Scientist: A tryptophan sits on one strand of this site, which also takes in an aspartate-rich loop and a helix. The target is a DUF4314 domain-containing protein from a Rhodocyclaceae bacterium.

Its sequence is: MTDRAVDTRGHAVAVGDRIRILDITPDPDMDEDELEMVRFMIGSECEVDRIDEGGLVWVSMWWSCGDGTATSCAGLSSGQFERV

The starting nanobody is: QVQLAESGGGLVQAGGSLRLSCAASGRSLRLEVMGWFRQAPGKERDFVAGILLKDDETYYADSVKGRFTITRDNYKNTLYLQMDSLKPEDTAVYYCKGTRVSANKTIQVVVWGQGTLVTVSS

Computed backbone of the complex, before any changes:
Amino acid sequence: MTDRAVDTRGHAVAVGDRIRILDITPDPDMDEDELEMVRFMIGSECEVDRIDEGGLVWVSMWWSCGDGTATSCAGLSSGQFERV
Amino acid sequence: QVQLAESGGGLVQAGGSLRLSCAASGRSLRLEVMGWFRQAPGKERDFVAGILLKDDETYYADSVKGRFTITRDNYKNTLYLQMDSLKPEDTAVYYCKGTRVSANKTIQVVVWGQGTLVTVSS
Repeated sequence: MTDRAVDTRGHAVAVGDRIRILDITPDPDMDEDELEMVRFMIGSECEVDRIDEGGLVWVSMWWSCGDGTATSCAGLSSGQFERV
Repeated sequence: QVQLAESGGGLVQAGGSLRLSCAASGRSLRLEVMGWFRQAPGKERDFVAGILLKDDETYYADSVKGRFTITRDNYKNTLYLQMDSLKPEDTAVYYCKGTRVSANKTIQVVVWGQGTLVTVSS
């Protein structure tokens, strides 16, 4: 498993580092609720949760949903985030 | 976004049964996997049972196999957990979870309910 990746400027990042989301690639099967979620995530600062074997940097955001919770996770490529 | 609400918890004597319900509602119901987790006092949240919504394939933690049955009702968008032969060790807050993964696998959504308390007395 890869334990590091690089941000849009080539700076190294690892699990636990903070990043700002610059972009998220839309998936053709997303519905309007999922697209709205993506719009709220872009521009946010998040902590890197994991880096997968394809080199994607995974981040998440949480919000209340009724009496429960929802967590939305996005896998980001190097051009889609910057280390903060 | 999808919302999950658990119900059916309560107090029951050992050897008894309960059925938990998890109602799914919201603007989108595109969940792909649902399941039940539980958290006993002072412990981490543990997997209990899961179901793939595409084909109804089910999975169980070893500690509940043969005693618990996960099912769902597509018409009501409701997930059930039938709990039989209950033991004091089953005492926990039970949570419903749903997940969705986008086609290119770069977006994942995880939804939890608020939990429902199950207490099994000896």

Colleague: Every structure and binding effect here is computed, not measured. Numbering runs sequentially along each chain, without an antibody scheme.

Scientist: Would the Gln108 to Ile variant, in CDR3, bind less well than the starting design?

Colleague: No, it is predicted to bind better and becomes the incumbent. Both residues rest against the target's Trp58 and hydrogen-bond to its Cys73, backbone to backbone. The contacts are unchanged, but a hydrocarbon side chain probably suits the tryptophan ring better than an amide does.

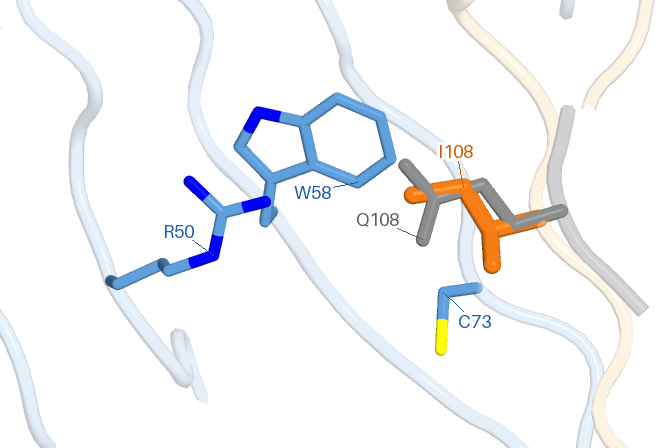
Gln108 to Ile beside the target's Trp58 and Cys73, with the old side chain gray, the new one orange and target residues blue. Throughout, dashed lines are the polar contacts of just the one model drawn; the discussion ignores those that don't recur across predictions.

Scientist: Would Ile107 to Phe, next door, hurt binding?

Colleague: No, it should help, and it carries forward. Isoleucine touches the target's Met30 and Ala74. Phenylalanine keeps those and reaches Glu34, Val38, Met41 and Ser72, so the ring seems to fill a largely hydrophobic pocket between helix and strand.

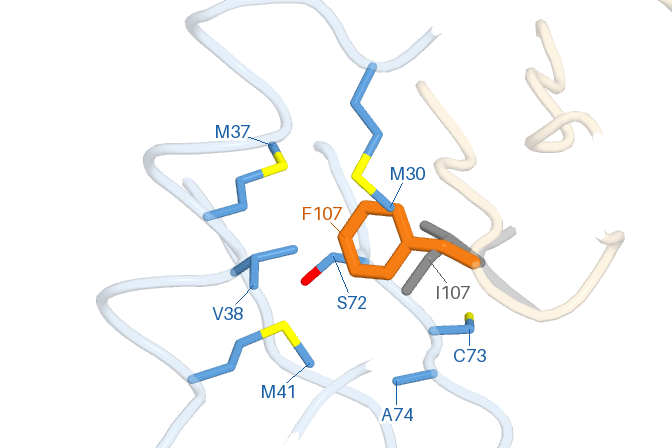
Ile107 to Phe among the target's Met30, Val38, Met41 and Ala74.

Scientist: With Ser28 to Thr in CDR1 and Ala103 to Ser in CDR3, would binding suffer?

Colleague: No, it is expected to hold steady, so the incumbent stays. Thr28 loses serine's hydrogen bond to the target's Asp31. Ser103 keeps the backbone bond to the target's Asp27 and still bonds to Asp29. The substitutions could each be neutral or could cancel out.

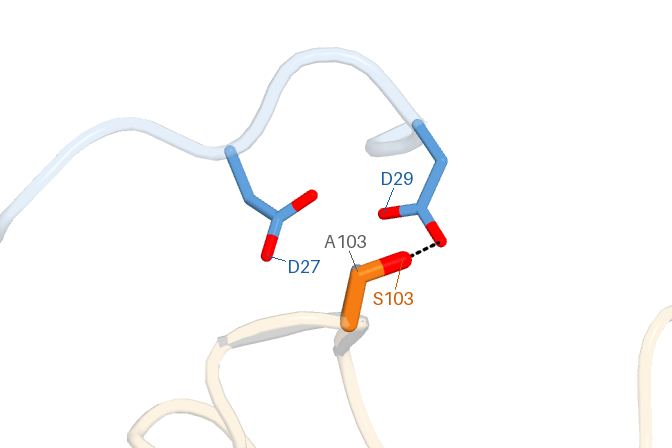
Ala103 to Ser near the target's Asp27 and Asp29.

Scientist: What is the impact of Arg30 to Leu, in CDR1?

Colleague: Predicted binding strength is essentially unaffected. Arginine's hydrogen bond to the backbone of the target's Asp29 gives way to leucine leaning on that residue, and the binder's Arg100 stops packing against Glu34. The incumbent stands.

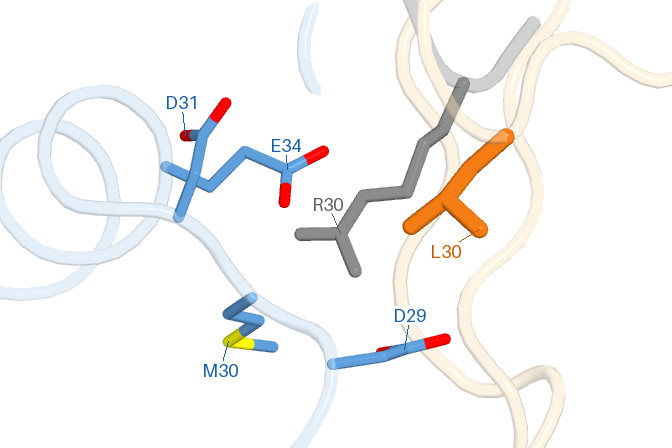
Arg30 to Leu near the target's Asp29 and Glu34.

Scientist: Does Arg30 to Phe reduce affinity?

Colleague: No, modelled affinity seems steady, though the ring finds no lasting contact. Together with the leucine result, this suggests arginine's bond to the target's Asp29 contributes little. Arg30 stays.

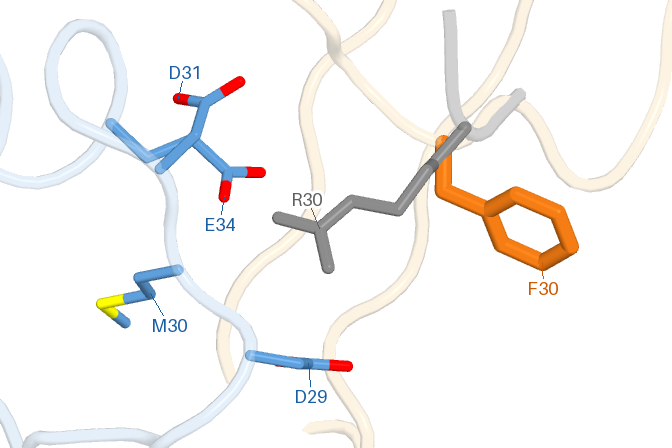
Arg30 to Phe near the target's Asp29 and Asp31.

Scientist: Do Arg100 to Pro and Asn104 to Tyr, both in CDR3, weaken or strengthen the association?

Colleague: They weaken it in the prediction and are dropped. Arg100 forms salt bridges with the target's Asp29 and Glu34, and Asn104's backbone bonds to Asp27. Neither replacement holds a contact, and the binder's Ser102 and Ala103 also let go of Asp27. The grip on the acidic loop seems to loosen, but neither substitution can be blamed alone.

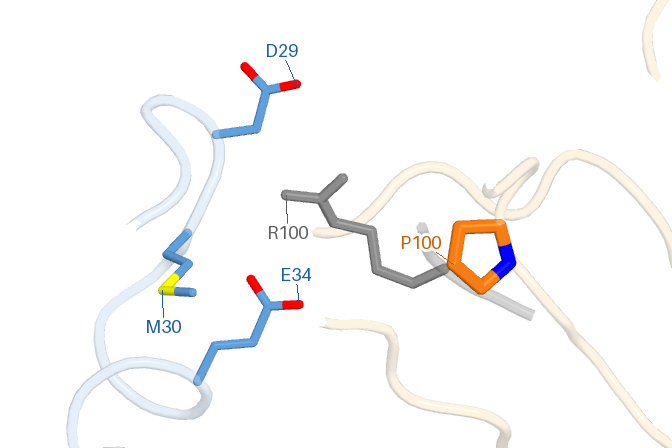
Arg100 to Pro near the target's Asp29 and Glu34.

Scientist: Would the Phe107 to Arg variant bind less well than the incumbent?

Colleague: Yes, it is predicted to, so Phe107 stays. Arginine touches the target's Met30 and Val38 and hydrogen-bonds to Ser72, but loses Glu34, Met41 and Ala74. Even on an acidic target, a positive charge apparently fits this greasy pocket poorly.

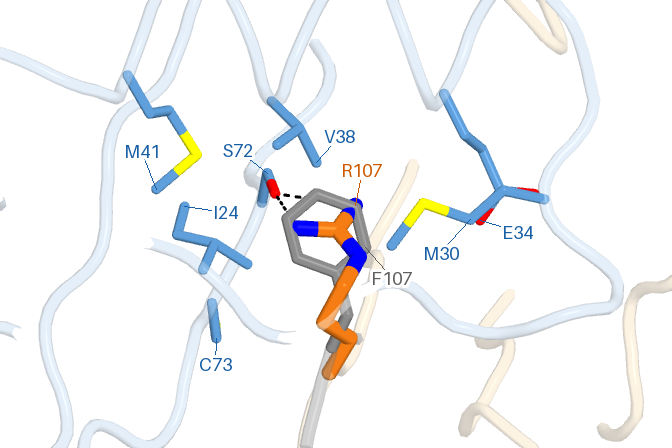
Phe107 to Arg among the target's Met30, Val38, Met41 and Ser72.

Scientist: Would Ser102 to Lys with Ala103 to Asn hurt binding?

Colleague: Yes, that CDR3 pair is predicted to hurt and is set aside. Serine simply rests on the target's Asp27, whereas lysine reaches Asp29 and Met30 and forms a salt bridge with Glu34. Asn103 gains a bond to the target's Thr25 backbone but loses the one to Asp29, and the binder's Asn104 comes off Asp27. Those losses may outweigh the gains.

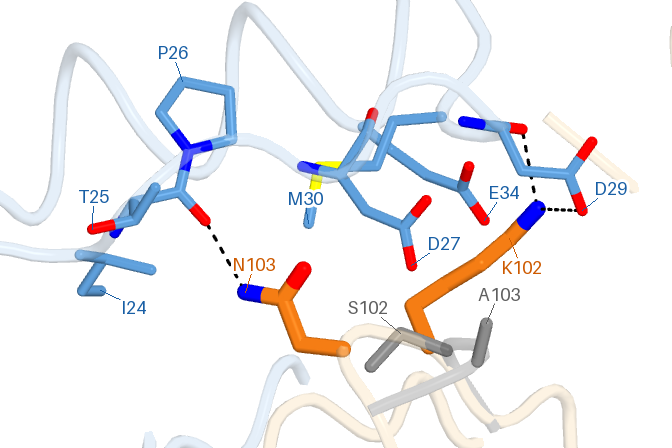
Ser102 to Lys and Ala103 to Asn near the target's Thr25, Asp27, Asp29 and Glu34.

Scientist: If Ser102 to Gly were made, would binding suffer?

Colleague: No, it should hold steady, leaving the incumbent in place. Glycine only grazes the target's Asp27 and Asp29. The binder's Ala103 loses its bond to Asp27, while its Arg30 gains a salt bridge with Asp29. Serine's side chain looks dispensable.

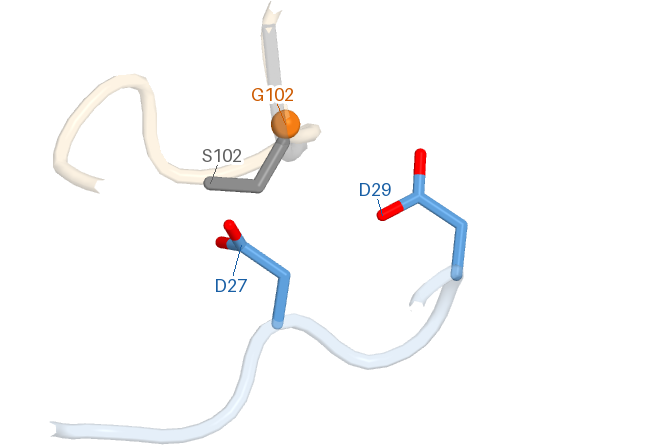
Ser102 to Gly beside the target's Asp27 and Asp29.

Scientist: How does Ile108 to Pro affect binding strength?

Colleague: Predicted strength falls sharply, and the variant, with no reliable bound arrangement, is discarded. Isoleucine lies on the target's Trp58 and pairs with Cys73 through the backbone. Proline lacks an amide hydrogen and restricts the backbone, so it probably breaks that strand pairing.

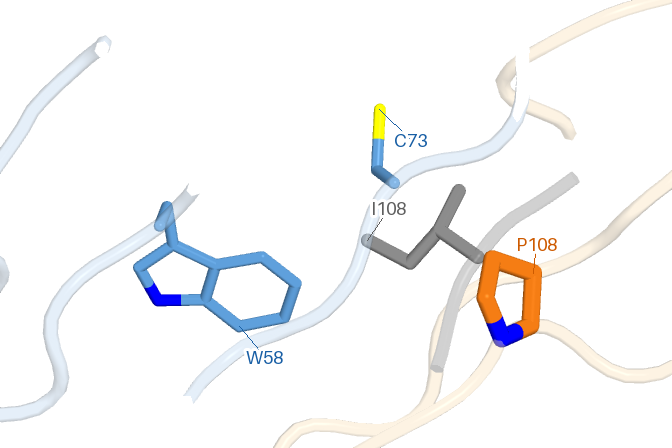
Ile108 to Pro with the target's Trp58 and Cys73.

Scientist: Does Arg100 to Lys with Val111 to His, both in CDR3, reduce affinity?

Colleague: No, computed affinity increases, making this the incumbent. Lysine stays against the target's Glu34 but trades arginine's salt bridges for one with Asp31. Histidine settles on the target's Ala70, which valine hardly reaches. The binder's Arg27 and Arg30 also gain salt bridges, with Glu36 and Asp29 respectively. Better charge pairing or added packing could be responsible, and the credit can't be divided.

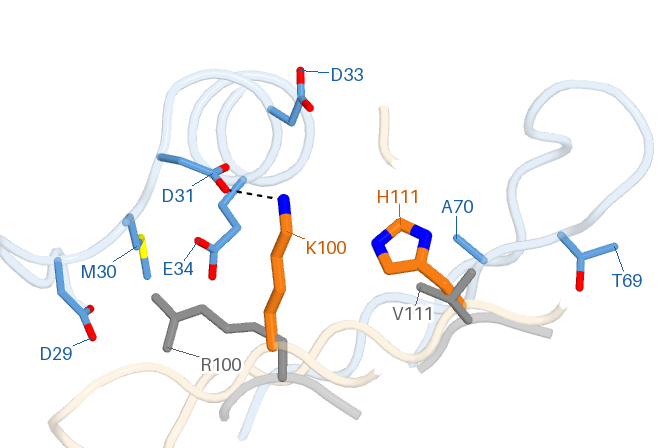
Arg100 to Lys and Val111 to His near the target's Asp31, Glu34 and Ala70.

Scientist: Does the variant with Ser102 to Leu and Phe107 to Tyr weaken or strengthen the association?

Colleague: It is predicted to weaken it, so neither is kept. Leucine adds contact with the target's Asp29. Tyrosine hydrogen-bonds to Ser72 but gives up Glu34 and Met41, and the binder's Arg27 loses its salt bridges to Asp33 and Glu36. Either the hydroxyl in the pocket or leucine among the acids might be at fault.

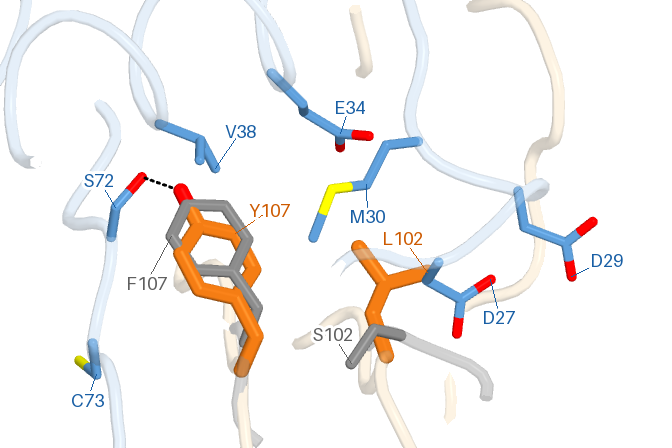
Phe107 to Tyr and Ser102 to Leu near the target's Asp27, Asp29, Val38 and Ser72.

Scientist: Would the Ser102 to Asn variant bind less well than the incumbent?

Colleague: No, about as well in the prediction, and serine stays. Asparagine adds a hydrogen bond to the target's Asp27 and touches Met30, but the binder's Ala103 loses its own bond to Asp27, perhaps an even trade.

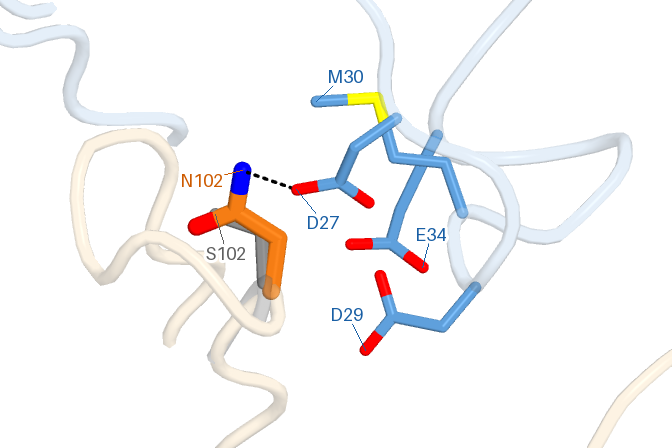
Ser102 to Asn beside the target's Asp27 and Met30.

Scientist: Would Phe107 to Asp with Val110 to Ile, also in CDR3, hurt binding?

Colleague: Yes, it is predicted to hurt severely and is rejected, with no trustworthy complex emerging. In the incumbent, Phe107 fills the pocket and Val110's backbone pairs with the target's Thr71. A carboxylate in a hydrophobic pocket near the target's Glu34 is the likelier culprit, though the pair doesn't isolate it.

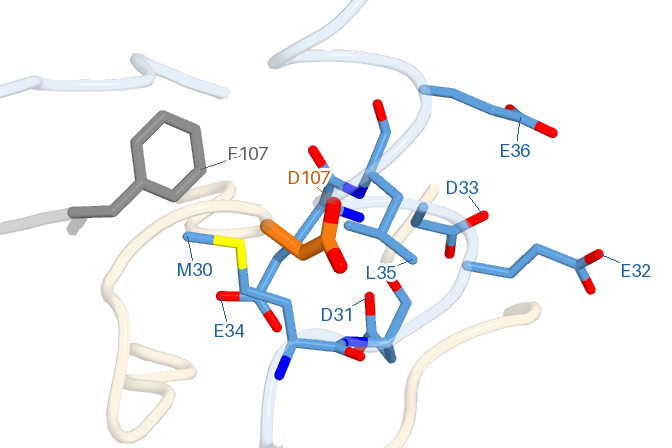
Phe107 to Asp, laid onto the incumbent's pose, near the target's Met30, Asp31 and Glu34.

Scientist: If Ser102 to Lys were made alone, would binding suffer?

Colleague: Yes, predicted binding suffers, so serine remains. Lysine keeps contact with the target's Asp27 and again reaches Asp29, Met30 and Glu34. However, the binder's Arg27 loses its salt bridges to Asp33 and Glu36, and its Ser28 loses the bond to Asp31. The long side chain may gain local contacts at CDR1's expense.

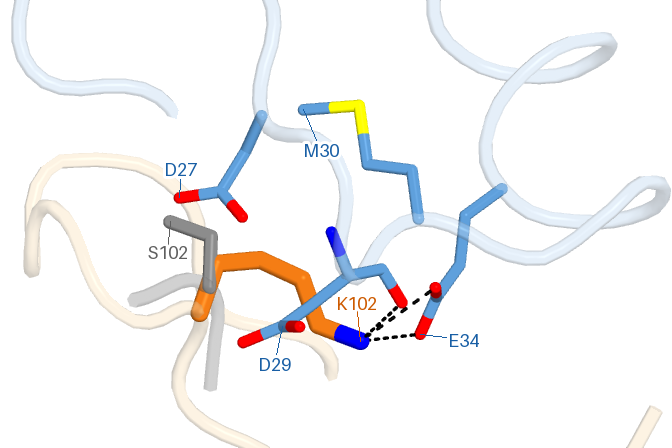
Ser102 to Lys near the target's Asp27, Asp29, Met30 and Glu34.

Scientist: What is the impact of Thr106 to Trp, in CDR3?

Colleague: Modelled binding strength is about the same, and threonine stays. The backbone pairing with the target's Gly75 persists, and the ring adds contact with Thr25 and Leu56. The contacts don't explain why that brings no gain.

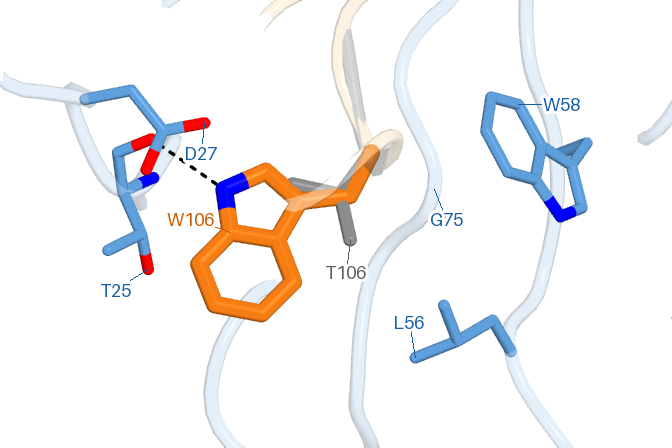
Thr106 to Trp near the target's Thr25, Leu56 and Gly75.

Scientist: Which design is best overall?

Colleague: The one carrying Gln108 to Ile, Ile107 to Phe, Arg100 to Lys and Val111 to His. It is predicted to bind far better than the start, with a confidently modelled interface.

Its sequence is: QVQLAESGGGLVQAGGSLRLSCAASGRSLRLEVMGWFRQAPGKERDFVAGILLKDDETYYADSVKGRFTITRDNYKNTLYLQMDSLKPEDTAVYYCKGTKVSANKTFIVVHWGQGTLVTVSS

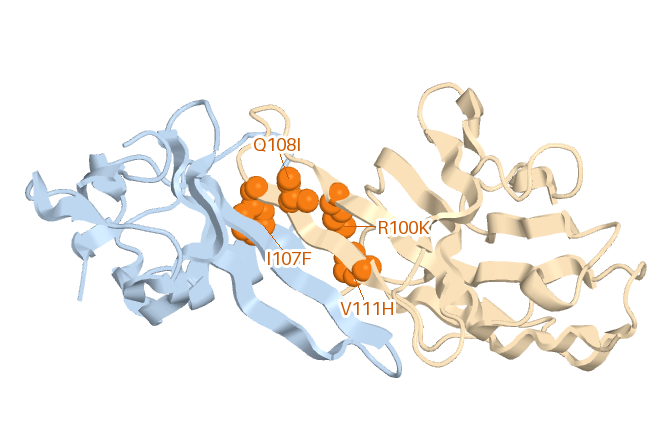
The final complex, with the target pale blue, the binder pale orange and side chains that differ from the start as orange spheres.

Scientist: So what does this target want from a binder?

Colleague: The predictions favor a strand whose backbone pairs binder positions 106, 108, 110 and 112 with the target's Gly75, Cys73, Thr71 and Thr69. On it, they favor phenylalanine at 107, in the pocket lined by Met30, Val38 and Met41, and hydrophobic isoleucine at 108, against Trp58. Lys100 facing the acidic residues and His111 on Ala70 are favored as a pair. Position 102 tolerates small, neutral residues, while 30 and 106 accept bulky hydrophobic ones without benefit.

The predictions argue against proline at 108, charge at 107 and lysine at 102. They also caution against extra contacts that cost the binder its existing hold on the target's acidic loop and helix.